An exposed β-strand edge poses a double chemical problem: its backbone needs hydrogen-bond partners, while the greasy side chains beside it need shelter from water. The target here, a FlgA C-terminal domain-containing protein from Pseudomonadota (flagellar basal body P-ring formation protein), offered such an edge. All structures came from models, and effects on binding were predicted from those interfaces rather than measured.

Target sequence: MRAPAVPVGAATVVTMPVAKGPPVIKRGDPVLIEAASDGFQISREGIAMGDAAVGARLLVKVGDTRTPVQAIAIADGRATLPGWGQ

Starting minibinder: QFIFKDLRKGVPLIVEIIGHSDDYMEFTFKDKKTKKIYYYIEVNKNGEIVRLESFNEDEEDRKAIRKFIKKIVEFIREIQQ

Here is the predicted structure of the unmutated complex.
């Protein structure tokens, strides 16, 4: 009859694996997927399908494509492709 | 819509894909503001230029496109999957 309510905190677990800061891209945001190299940039706009902090992966819906593109957030509203950067 | 930018000049070009297959891609580079077509480019499966028709006098854009065409095609193909 002392029924202890075990105070298990609500699991407000941040599902982001990166603890480097708050999300810079949120689901539904326009996202610019870009690649840059010595002297040029090419980019494509899409819509974020999830939240991402810098360095985190997210899926981006790009216009006519059937399959969402996996990208990595690099800044507010900006992402790149995995493996790009060299 | 893909955007190409020669970073020295800051003038963006719209890259419009007008045909593609596993073996081949053809596309144009257009001035974003005026919509004037500057280049028509056809590449093979290896990203090598098969045809380049230039309607633009800007040699620096042509040099950048030729220098970076394989990376441009790789980016487009990864997105267009």
């Amino acid at each position: 009859m002392r029924a202890p309510a075990v105070p298990v905190g609500a699991a407000t677990v941040v599902t982001m694996p990166v603890a480097k800061g708050p999300p810079v891209i949120k689901r539904g945001d326009p996202v610019l997927i870009e690649a840059a190299s010595d002297g040029f940039q090419i980019s494509r706009e899409g819509i974020a399908m999830g939240d991402a902090a810098v360095g985190a992966r997210l899926l981006v819906k790009v216009g006519d494509t059937r399959t969402p593109v996996q990208a990595i957030a690099i800044a507010d509203g900006r992402a790149t492709l995995p493996g790009w950067g060299q | 819509q893909f955007i190409f930018k020669d970073l020295r000049k800051g003038v963006p070009l719209i890259v419009e894909i007008i045909g593609h297959s596993d073996d081949y891609m053809e596309f144009t580079f257009k001035d974003k503001k005026t919509k004037k077509i500057y280049y028509y480019i056809e590449v093979n499966k290896n990203g090598e230029i098969v045809r380049l028709e230039s309607f633009n006098e800007d040699e620096e854009d042509r040099k950048a496109i030729r220098k970076f065409i394989k990376k441009i095609v790789e980016f487009i193909r990864e997105i267009q999957q």

At the start, the binder's first strand and following loop paired with the target's backbone at Gly39, Gln41 and Ser43. The binder's helix lay across the neighbouring side chains, from the target's Phe40 to its Leu81 and Trp84.

Round 1 combined F4A, K5H, K71T and I79Y, and predicted affinity fell sharply. The binder's strand residue Phe4 and helix residue Lys71 had both rested on the target's Phe40, and their shorter replacements no longer did. Other residues moved against that ring, but probably covered it less well.

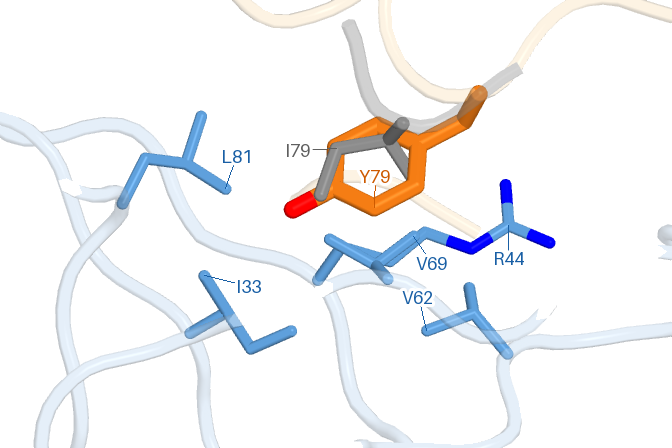
I79Y with the old side chain gray, the new one orange, and the target's Ile33, Arg44, Val62, Val69 and Leu81 blue. Throughout, dashed lines are the polar contacts of just the one model drawn; the text follows the consensus of the predictions, so the two can differ.

Round 2 tried Q1L, F4Y, K71T and F75M, which were predicted to weaken binding greatly. The model could not place this variant reliably. The binder's Phe75 had sat mid-interface, among the target's Ile33, Ala35, Ile42, Leu81 and Trp84, so trading its ring for a flexible methionine was one plausible cause.

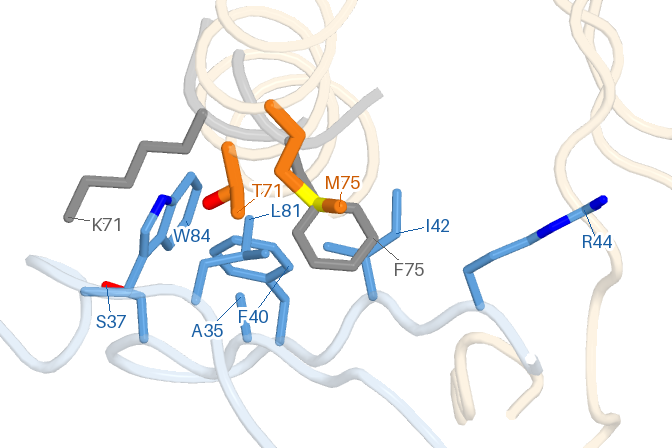
F75M and K71T, overlaid on the earlier pose, with the target's Phe40, Ile42, Leu81 and Trp84.

With F4L, L7S, E74Y and F75W, round 3 came out about level in the prediction. The pose shifted, yet the binder's Leu4 still touched the target's Phe40, and its Trp75 reached the target's Ile33, Ile42 and Leu81. Keeping both positions hydrophobic may have sufficed. The starting design stayed.

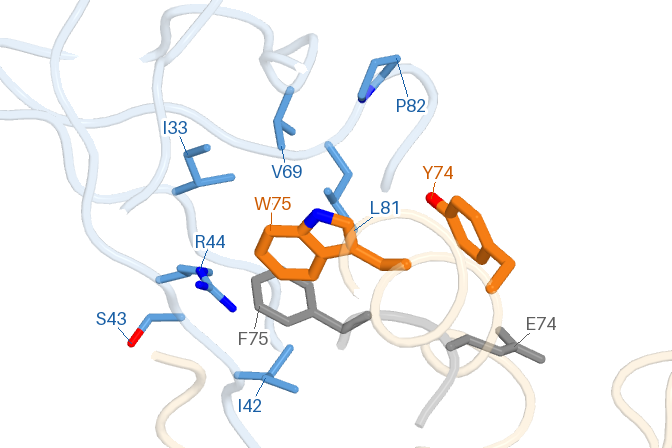
F75W and E74Y beside the target's Ile33, Ile42, Leu81 and Pro82.

Round 4 introduced F2Y, L7F and F68W and was predicted to bind more tightly. The binder's Tyr2 and Phe7 kept their predecessors' partners, the latter laying a broader surface over the target's Gly39 to Gln41. On the helix, Trp68 donated a hydrogen bond to the target's Asp38 backbone, which phenylalanine cannot do. Any of these could have helped, and all were carried forward in the best design so far.

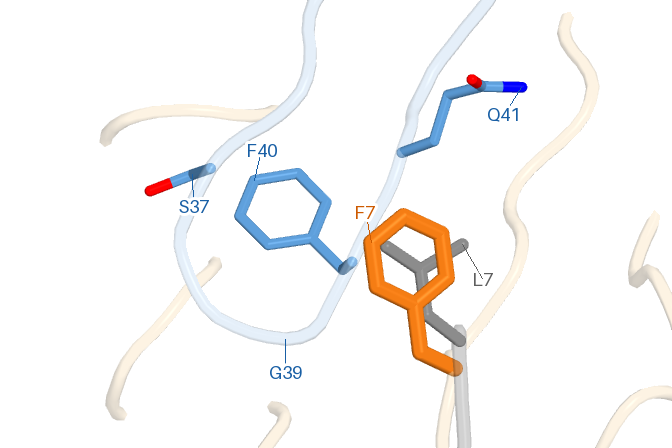
L7F against the target's Ser37, Gly39, Phe40 and Gln41.

The helix changes of round 5, K67R, E78Q and Q80E, left predicted affinity essentially unchanged and were not kept. The binder's position 67 stayed clear of the target, position 80 only grazed it, and Gln78 leaned on the target's Leu81 as glutamate had.

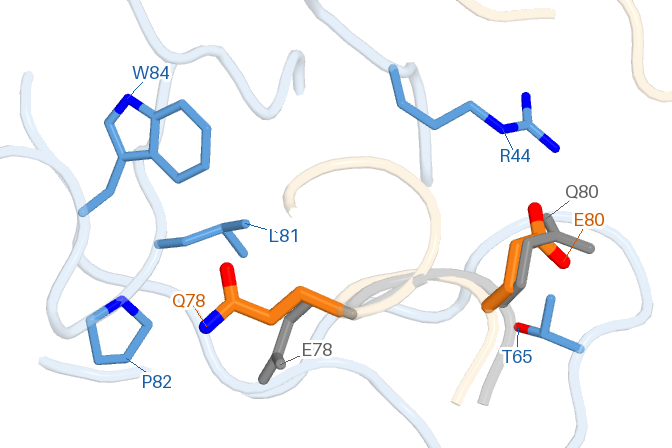
E78Q and Q80E near the target's Arg44, Thr65, Leu81 and Trp84.

Round 6, with I3N, F75N and E78A, fell far behind in the prediction. No dependable complex emerged. A small polar amide would be a poor substitute for the binder's Phe75 in its greasy hollow, though the other changes may have contributed.

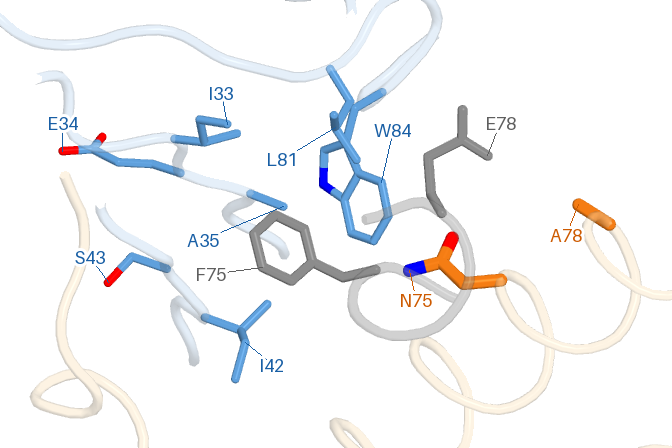
F75N and E78A, overlaid on the earlier pose, with the target's Ile33, Ile42, Leu81 and Trp84.

In round 7, D6Y, F7L and F75H were predicted to diminish binding severely. Again the placement was uncertain. Leucine had already served at the binder's position 7, which pointed suspicion toward His75, aromatic but smaller and more polar than phenylalanine.

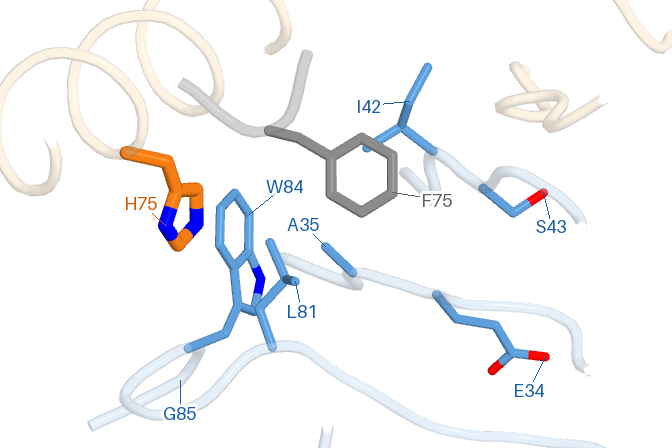
F75H, overlaid on the earlier pose, with the target's Ala35, Ile42, Leu81 and Trp84.

Round 8 brought K5N, K71R and I79Y, and predicted affinity dropped steeply. The contacts did not explain it: the binder's Asn5 kept its backbone bond, Arg71 still touched the target's Phe40, and Tyr79 still met the target's Val62 and Val69. As in round 1, tyrosine may have been too bulky or polar for that aliphatic patch.

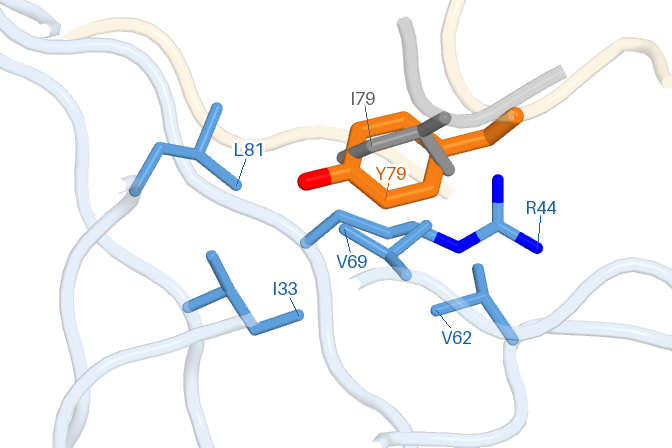
I79Y among the target's Ile33, Arg44, Val62, Val69 and Leu81.

Round 9 made F7Y, R8G, I65L and W68F, and was predicted to bind more weakly. Restoring the binder's Phe68 removed the hydrogen bond to the target's Asp38 backbone, while Tyr7 kept the old contacts. Glycine at position 8 may also have loosened the binder's loop.

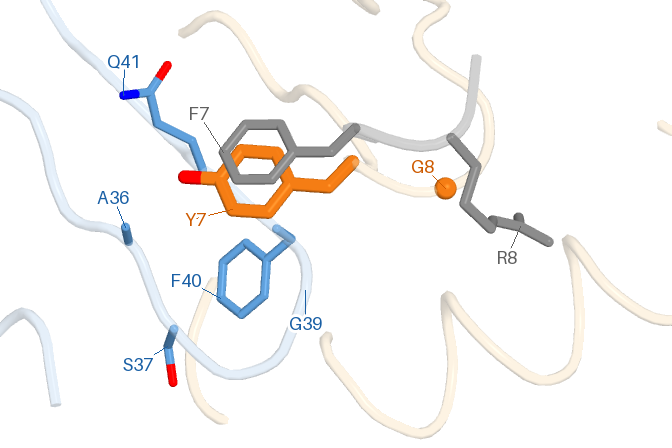
F7Y and R8G near the target's Gly39, Phe40 and Gln41.

Q1N, D6Q, E74R and F75V followed in round 10 and were predicted to weaken binding. The binder's Val75 still touched the target's Ala35, Ile42 and Trp84, but fell short of Ile33 and Leu81. Arg74 settled onto the target's Trp84 and new polar contacts appeared, apparently without making up for the underfilled hollow.

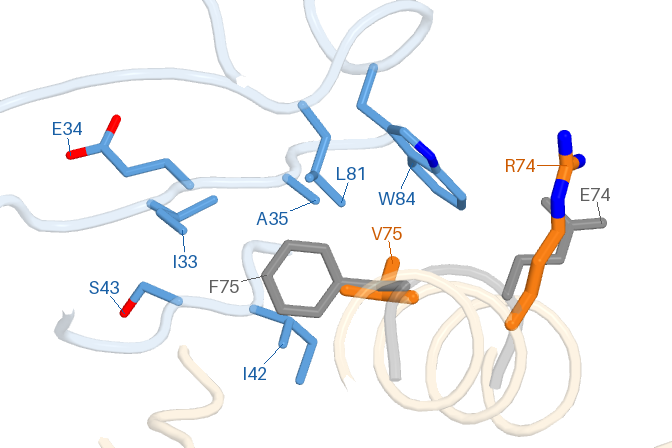
F75V and E74R with the target's Ile33, Ala35, Ile42, Leu81 and Trp84.

Round 11 tested Y2E, W68M, K71Y and Q80Y, and came out well behind in the prediction. The binder's Met68 lost the bond to the target's Asp38 and the contact with Gly39. Its Tyr71 lay on the target's Trp84 instead of Phe40, which Ile72 also left, so poorer burial of Phe40 was a likely cost.

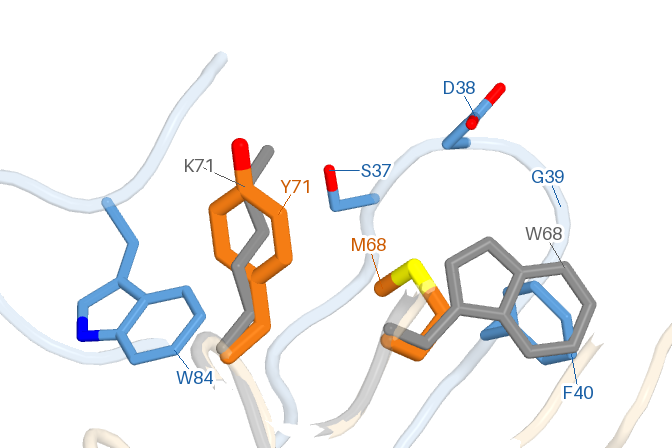
K71Y and W68M beside the target's Asp38, Gly39, Phe40 and Trp84.

For round 12, the changes were F4L, K5A, F75S and I79F, and predicted affinity plunged. The model found no convincing arrangement. Serine at the binder's position 75 would leave the central hollow largely empty, though its effect was not isolated.

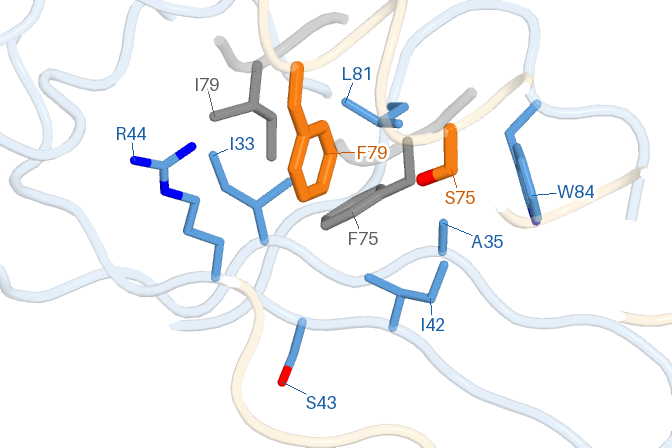
F75S and I79F, overlaid on the earlier pose, with the target's Ile33, Ile42, Leu81 and Trp84.

Round 13 placed tyrosines through I3Y, F4Y and F75Y, which were predicted to diminish binding. The binder's Tyr75 hydrogen-bonded to the target's backbone at Ile33 and Arg44, and Tyr3 to its Glu45, but Trp68 lost its bond to the target's Asp38. Buried hydroxyls must give up water, so new hydrogen bonds need not bring a net gain.

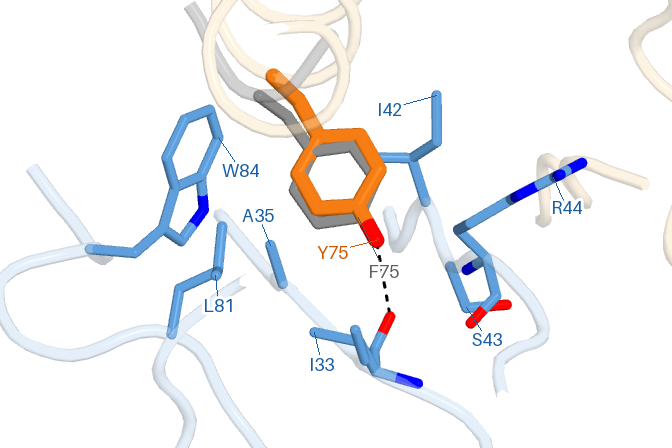
F75Y among the target's Ile33, Ile42, Arg44, Leu81 and Trp84.

Round 14, comprising Q1I, I3S and D6S, was predicted to bind far more weakly. The contacts changed little: the binder's Ser3 still paired with the target's Ser43, although Phe75 lost touch with the target's Arg44. Serine favours strands less than isoleucine does, so the binder's edge may have become less stable.

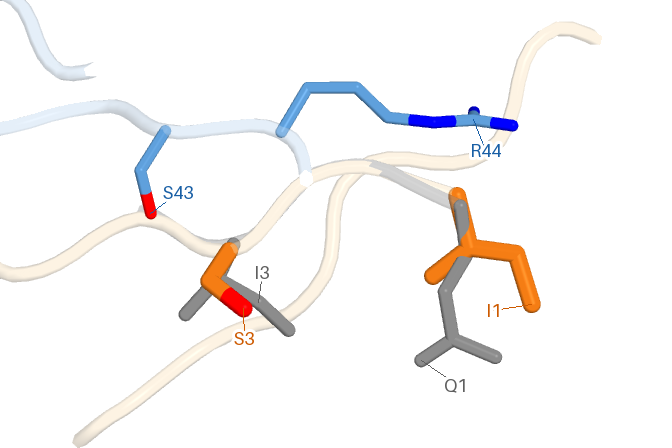
I3S and Q1I next to the target's Ser43 and Arg44.

After Q1D, I3L and F4Q in round 15, predicted affinity fell a long way. The binder's Leu3 preserved the backbone pairing, but Gln4 only brushed the target's Phe40, where phenylalanine had packed against it. As with alanine earlier, losing hydrophobic cover there was a likely penalty.

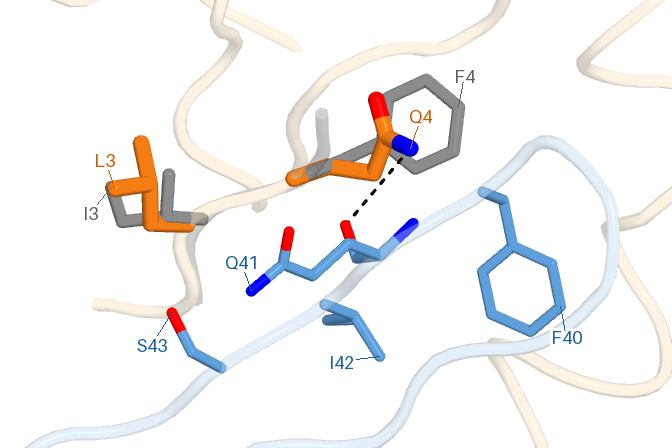
I3L and F4Q along the target's Phe40, Gln41, Ile42 and Ser43.

Round 16 combined I3H, K71L, I72Y and E78M, which were predicted to weaken binding markedly. The binder's Tyr72 rested on the target's Ile42 rather than Phe40, and Phe7 lost its backbone bond to the target's Gly39 along with its packing on Gly39 and Phe40. The larger side chain may have pried that end of the interface open.

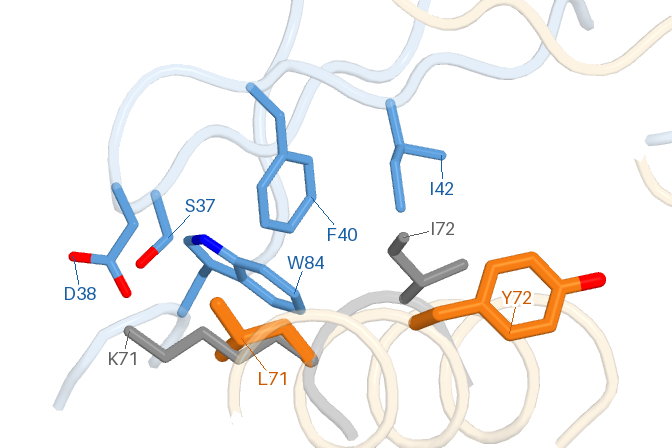
K71L and I72Y near the target's Ser37, Phe40, Ile42 and Trp84.

Round 17 introduced I18L, K71D, E74R and E78Q, and they were predicted to boost binding. The binder's Asp71 kept contact with the target's Phe40, reached Trp84 and hydrogen-bonded to Ser37. Arg74 lay on the target's Trp84 and bonded to the Gly83 backbone, while Gln78 bonded to Trp84 and the Pro82 backbone. Leu18 made no steady contact. Arg74 and Gln78 had each appeared before without these bonds, suggesting that the combination mattered. All four changes were kept.

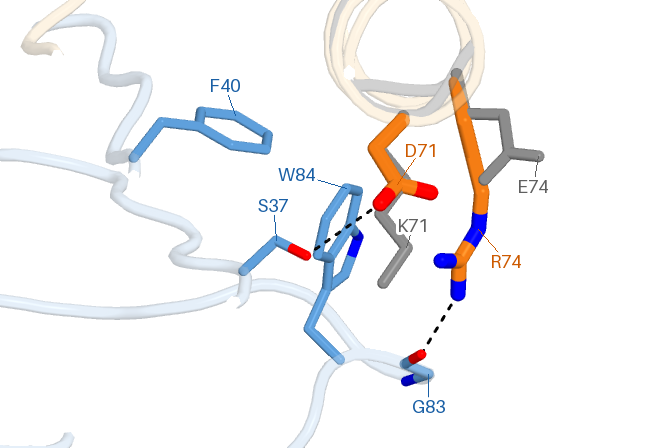
K71D and E74R with the target's Ser37, Phe40, Gly83 and Trp84.

That design was the best overall, carrying F2Y, L7F, I18L, F68W, K71D, E74R and E78Q. Its interface was confidently modelled, and it was predicted to bind far more tightly than the start.

Final minibinder: QYIFKDFRKGVPLIVEILGHSDDYMEFTFKDKKTKKIYYYIEVNKNGEIVRLESFNEDEEDRKAIRKWIKDIVRFIRQIQQ

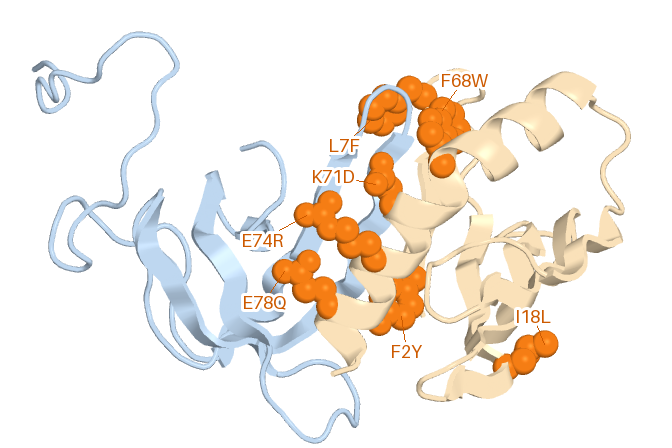
The final complex, with the target pale blue, the binder pale orange and the changed side chains as orange spheres.

For this target, the predictions favoured backbone pairing from binder positions 3, 5 and 7 to the target's Ser43, Gln41 and Gly39, with strand-friendly isoleucine at position 3. They favoured phenylalanine at position 75 in the central hollow, isoleucine at 79 beside the target's Val62 and Val69, and hydrophobic cover for its Phe40 from the binder's Phe4, Phe7, Trp68 and Ile72. Polar groups did best around the rim, where the binder's Trp68, Asp71, Arg74 and Gln78 met the target's Asp38 backbone, Ser37 and the loop from Pro82 to Trp84.

The predictions argued against small or polar residues at binder positions 4 and 75, and against tyrosine at 72 or 79. Because changes always came in groups, these preferences remained inferences, best supported where a pattern recurred.